# Side-chain swaps in a minibinder against a Mycolicibacter DUF3168 protein

The starting design was a helical minibinder of 66 residues that lay with its third helix against the target, a DUF3168 domain-containing protein from Mycolicibacter. Nothing was measured at the bench: all structures and effects on binding were computed.

Target sequence: MSVIGSAVDPLLATKVYLDAQLAERDKGIHIGVSAPEGKPDRYILLTYGGNIFDKSHPNRFTTEHLVDVIVYDKDAVQVGLTTHLILALMLSVANTPVDTIQGRTHLLAGRPDFGPVDYPDPDVPLFGRRMGVRLLMSNSIL

Starting design: SNIILEIIAYILRNYDPPIPVLKEMLDIVKEIMKKGDLSPKDRDLADDLDFTLTMLIKRKEEEENQ

At the centre of the interface, binder F51 sat in a pocket formed by target L11, L12, K15, I31, G32, V33 and L46. Binder T54, M55 and K58 gathered around target V33, while binder R13, L49 and T52 leaned on target I101. Salt bridges joined binder R59 to target D9, and binder D47 and D48 to target K15, although both of these binder aspartates also lay near the like-charged target D19.

Each variant was made by swapping binder residues in the reference, the best design up to that point.

1. Given M55G, the variant was expected to fall far short of the reference in binding the target. The methionine on helix 3 had rested against target D9 and V33, and with glycine the binder could not be placed reliably. Glycine has no side chain and favors helices poorly, so both packing and helix stability may have suffered. The swap was dropped.

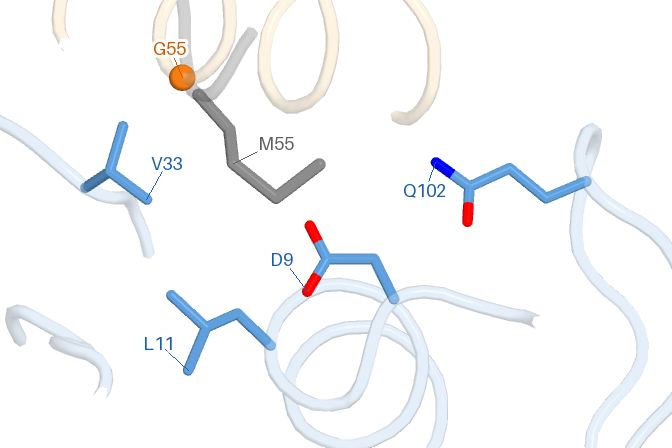
Binder swap M55G with target D9, L11, V33 and Q102, the old side chain in gray, the new residue in orange and the target residues in blue. Here and below, any dashes link polar atoms that lie close in one sampled model; the text goes by what most predictions agree on, which may be fewer bonds.

2. P17E+L56Y probably left the binder holding the target more tightly, according to the prediction. Loop position 17 made no lasting contact before or after. On helix 3, tyrosine formed a hydrogen bond to target Q102, something leucine's side chain cannot do. Binder D48 also replaced R13 against target I101 and was no longer close to target D19. The new bond was a plausible cause, though neither swap was tried alone. This variant became the reference.

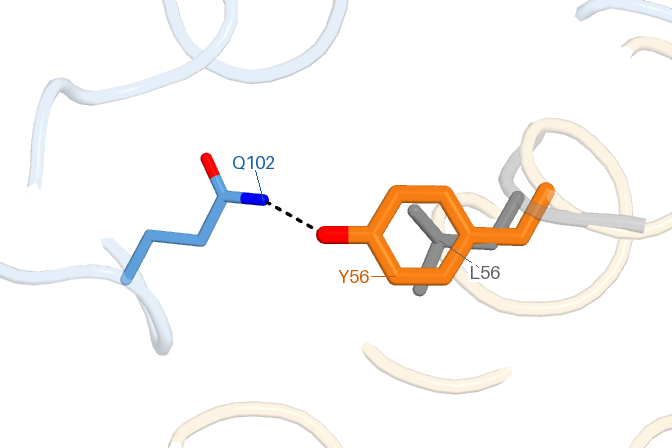
Binder swap L56Y with target Q102.

3. A9Y: a worse binder, as modelled. Alanine on helix 1 had made no stable contact, whereas tyrosine reached target I4 and I101, and binder L12 and R13 also met target I4. These added contacts did not explain the loss, and the reference stood.

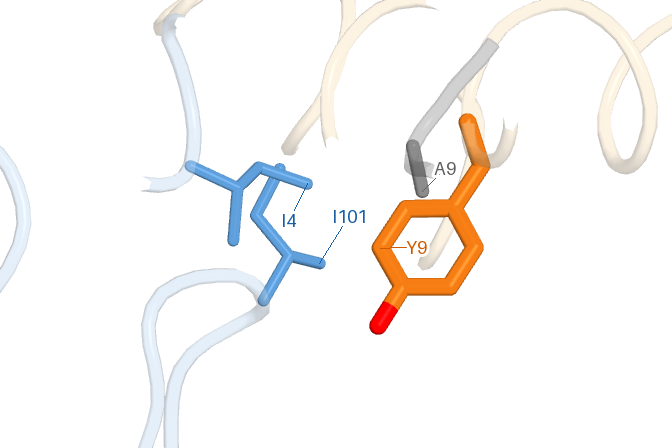
Binder swap A9Y with target I4 and I101.

4. With F51W, the variant was expected to bind far less well than the reference. Phenylalanine had filled the central pocket, but the tryptophan variant found no dependable position on the target. Its larger double ring presumably did not fit. F51 was retained.

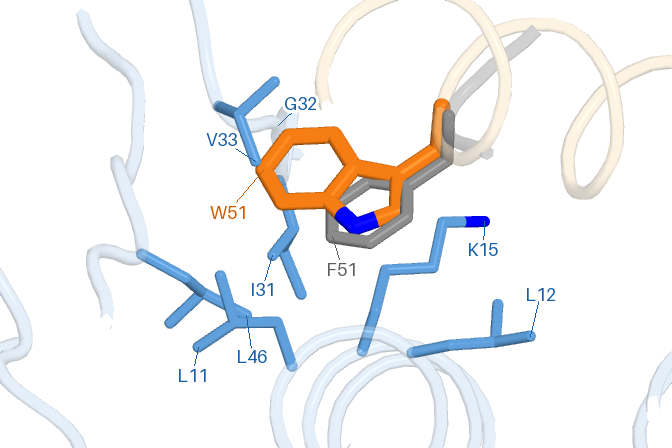
Binder swap F51W, laid onto the earlier design's pose, with target L11, L12, K15, I31, G32, V33 and L46.

5. T54N+M55R+R59K probably left the binder attached far less tightly, by the computed comparison. On helix 3, N54 only grazed target V33 and S34, where threonine had packed against V33. R55 kept methionine's contacts with target L11 and V33 and paired with target D9, while K59 lost that salt bridge. Looser packing and a charge beside hydrophobic residues may both have cost something. None of the swaps was kept.

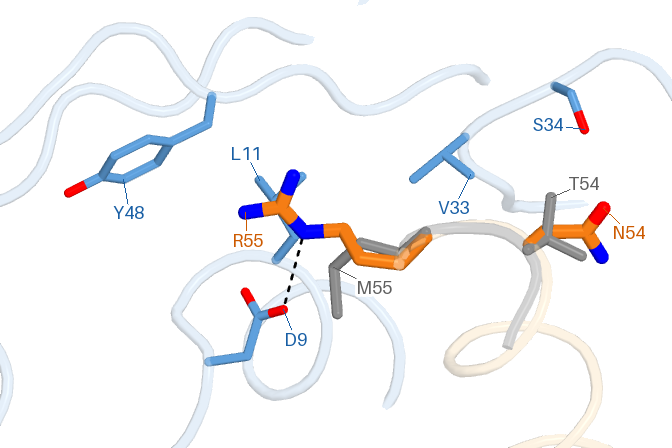
Binder swaps M55R and T54N with target D9, L11, V33, S34 and Y48.

6. R13Q+F51M: a far worse binder in the prediction. Binder R13 had hydrogen-bonded to the backbone of target I101, and F51 had occupied the pocket, but the variant had no trustworthy placement. Flexible methionine may have been a poor substitute for a flat ring, though the loss of R13 could also have mattered. Both swaps were discarded.

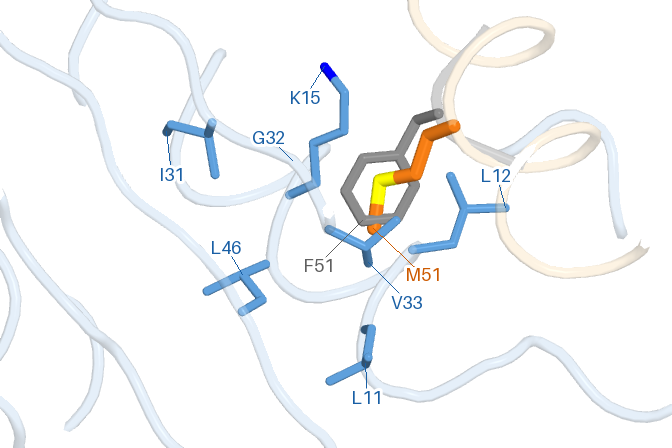
Binder swap F51M with target L11, L12, K15, I31, G32, V33 and L46.

7. Given K30R+D48L+T54D, the variant was expected to surpass the reference in binding. On helix 2, arginine turned a glancing contact with target E37 into a salt bridge. L48 gave up aspartate's salt bridge to target K15 and packed against target K15, V16 and I101. D54 stayed on target V33 and added a hydrogen bond to target S34, while binder T52 eased off target I101. Any of the swaps could have helped, and all were carried forward.

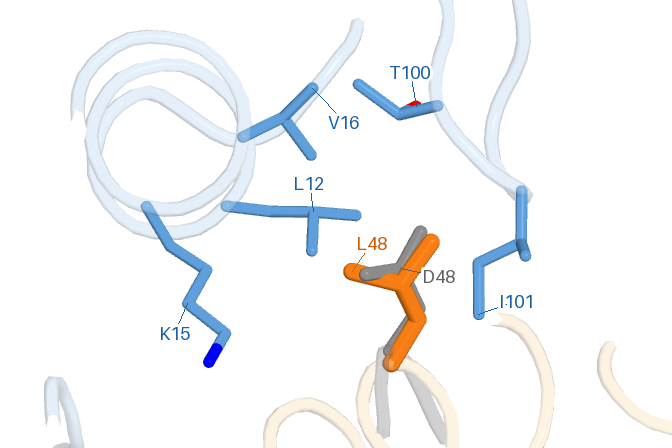
Binder swap D48L with target L12, K15, V16, T100 and I101.

8. T52I+R59K probably loosened the binder's modelled grip. Isoleucine settled against target L12 and I101, which threonine had only brushed, and binder K58 gained a hydrogen bond to target S34. However, K59 lost the salt bridge to target D9, and binder L48 left target I101. Lysine, shorter and lacking arginine's forked tip, again seemed a poor partner for that aspartate. The reference was unchanged.

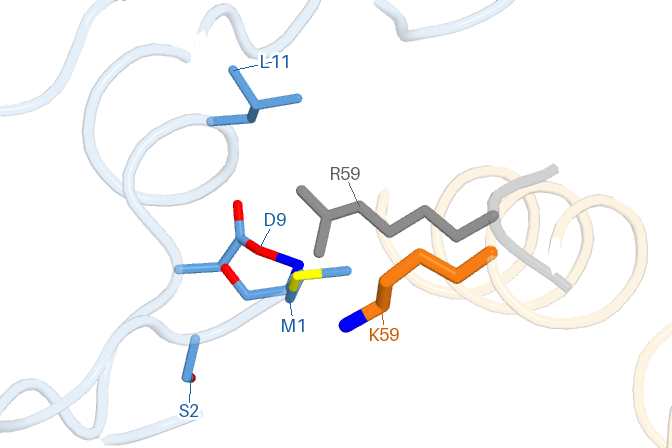
Binder swap R59K with target M1, S2, D9 and L11.

9. K34M: essentially no change in predicted binding. Lysine on helix 2 had formed a salt bridge with target E37, and methionine made no persistent contact. The bridge appeared dispensable, perhaps because binder R30 already paired with the same glutamate. K34 stayed.

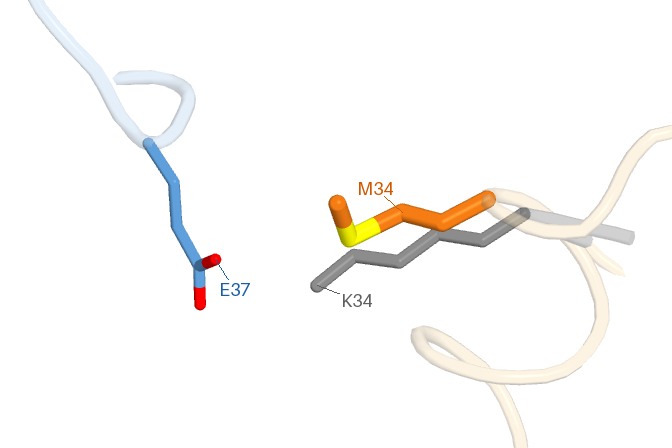
Binder swap K34M with target E37.

10. With M55G+E63D, the variant was expected to trail the reference in binding by a wide margin. Methionine had covered target D9, L11 and V33, whereas glycine scarcely reached V33. Binder T52 regained target I101, and position 63 had no regular partner in either form. Since M55G had also done badly alone, it was the likely cause. The pair was rejected.

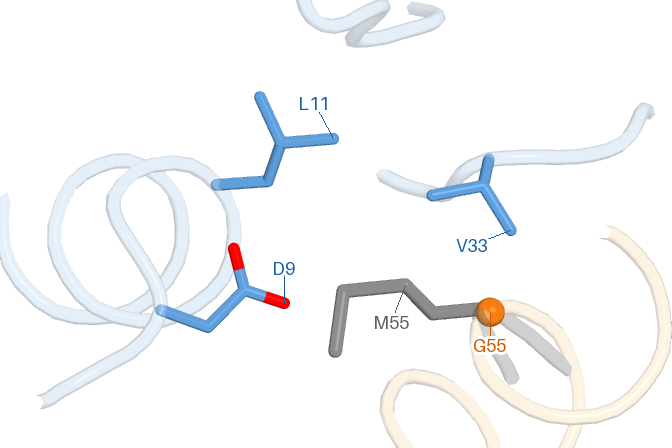
Binder swap M55G with target D9, L11 and V33.

11. A9Y probably tightened binding this time, as computed. Where alanine had lacked a partner, tyrosine lay against target I101. Binder L12 joined it there as L48 withdrew, and binder K58 hydrogen-bonded to target S34. Unlike in variant 3, no contacts with target I4 appeared. The swaps from variant 7 may have altered how helix 1 could settle, a reminder that a swap's effect depends on its surroundings. Y9 entered the reference.

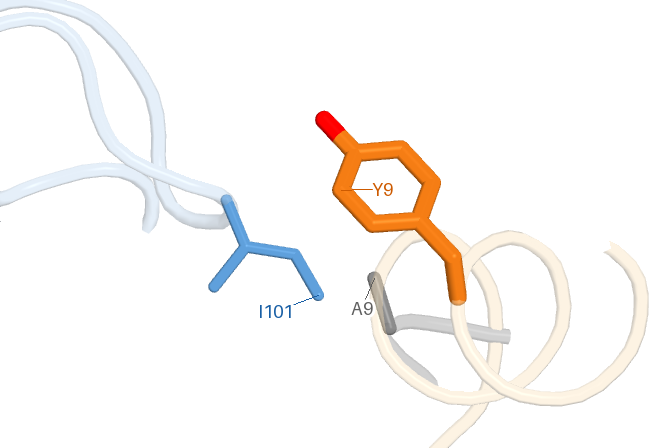
Binder swap A9Y with target I101, the old binder laid onto the new pose.

12. R30K+F51Y: a much poorer binder, by prediction. K30 lost the salt bridge to target E37. Tyrosine stayed in the pocket and hydrogen-bonded to the backbone of target L11, but no longer touched target L46. Burying a hydroxyl in this largely hydrophobic site may have cost more than the bond repaid, although the two swaps were not separated. Neither was adopted.

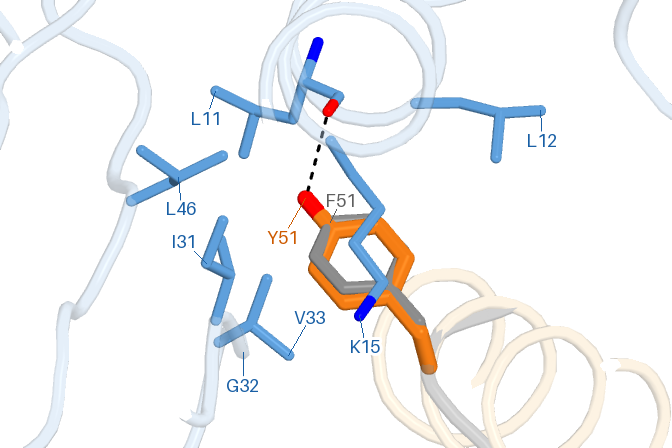
Binder swap F51Y with target L11, L12, K15, I31, G32, V33 and L46.

13. Given Y9W+R30K, binding was expected to fall far below that of the reference. Tryptophan met target I101 as tyrosine had, while lysine again only skimmed target E37. The missing salt bridge, shared with variant 12, suggested that R30 mattered, but tryptophan's bulk could not be ruled out. The reference held.

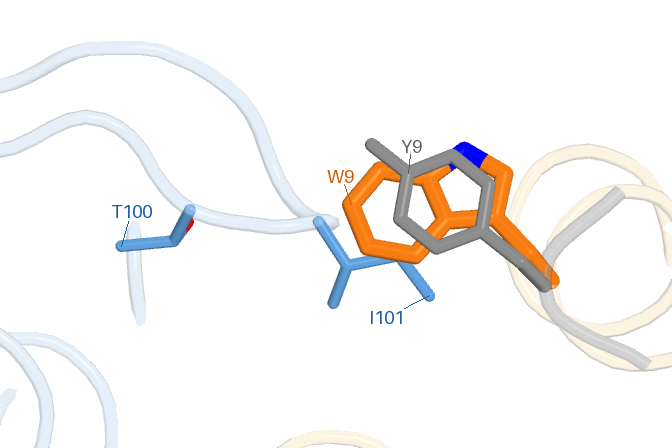
Binder swap Y9W with target T100 and I101.

14. Y9L+K58R+R59W probably left the binder with a weaker predicted hold. L9 still touched target I101, though binder L12 no longer did, and R58 preserved lysine's contacts with target V33 and S34. W59 lay against target D9 but could not pair with its charge. That lost salt bridge was one reasonable explanation, and thinner packing from helix 1 another. The variant was set aside.

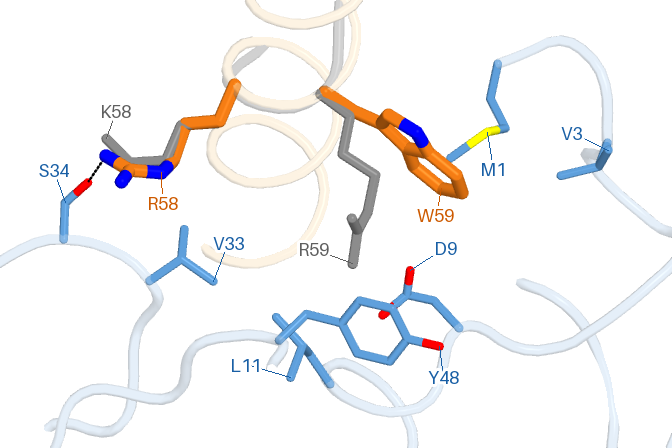
Binder swaps K58R and R59W with target M1, V3, D9, L11, V33, S34 and Y48.

15. D54N: a weaker binder, as computed. Aspartate had packed against target V33 and hydrogen-bonded to both the backbone and side chain of target S34. Asparagine hardly met either residue, and binder K58 also lost its bond to target S34. Because the two side chains are similar in size, the result pointed to the charged carboxylate, a strong hydrogen-bond acceptor. D54 remained.

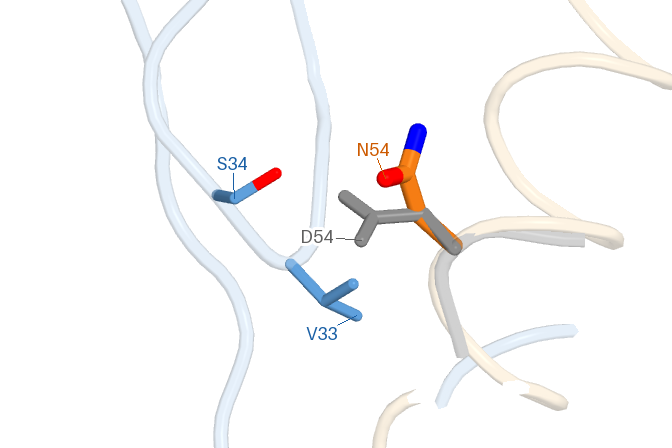
Binder swap D54N with target V33 and S34.

16. With R13K+M55L, the variant was expected to outdo the reference in binding. K13 rested against target I101 in place of arginine's hydrogen bond to its backbone. L55 contacted target D9 and L11, where methionine had met D9, L12 and V33, and binder D54 lost its bond to the backbone of target S34. The contacts did not readily explain the gain, though leucine, being less flexible, may have been cheaper to fix in place. Both swaps were kept.

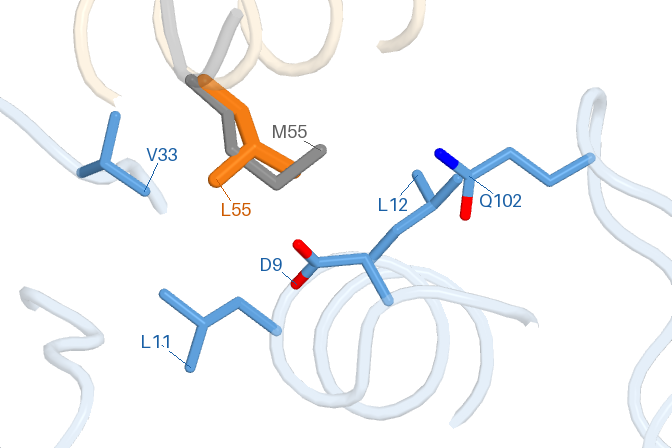
Binder swap M55L with target D9, L11, L12, V33 and Q102.

Variant 16 was the best design overall, carrying A9Y+R13K+P17E+K30R+D48L+T54D+M55L+L56Y. It was predicted to bind far better than the starting design, and its interface was modelled with confidence.

Final design: SNIILEIIYYILKNYDEPIPVLKEMLDIVREIMKKGDLSPKDRDLADLLDFTLDLYIKRKEEEENQ

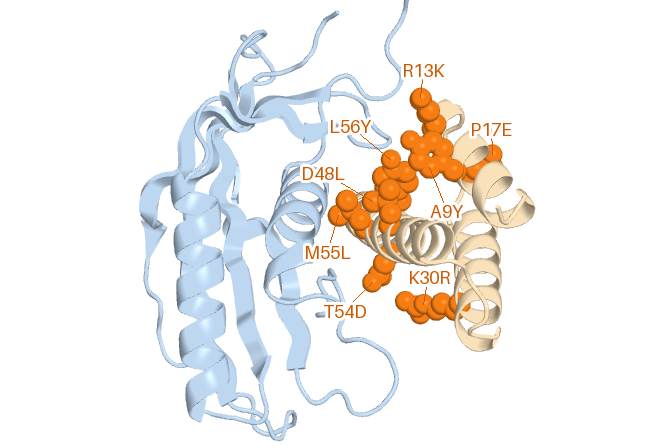
The whole final complex, with the target in pale blue, the binder in pale orange and the side chains that differ from the start as orange spheres.

Against this target, the predictions favored a binder anchored by phenylalanine at position 51, in the pocket lined by target L11, L12, V33 and L46. Along the same helix they favored a medium-sized hydrophobic residue such as leucine at 55, aspartate at 54 for target S34, tyrosine at 56 for target Q102 and arginine at 59 for target D9. The other helices supplied arginine at 30 for target E37 and tyrosine at 9 for target I101, the latter helping only once K30R+D48L+T54D was present. The support for binder K13, R30, L48, L55, Y56 and R59 came from combined swaps and was therefore less certain.

The predictions argued most clearly against tryptophan at binder position 51, glycine at 55 and asparagine at 54. More tentatively, they disfavored methionine or tyrosine at 51, arginine at 55, and lysine in place of arginine at 30 or 59, where keeping the charge was not enough to keep the salt bridge.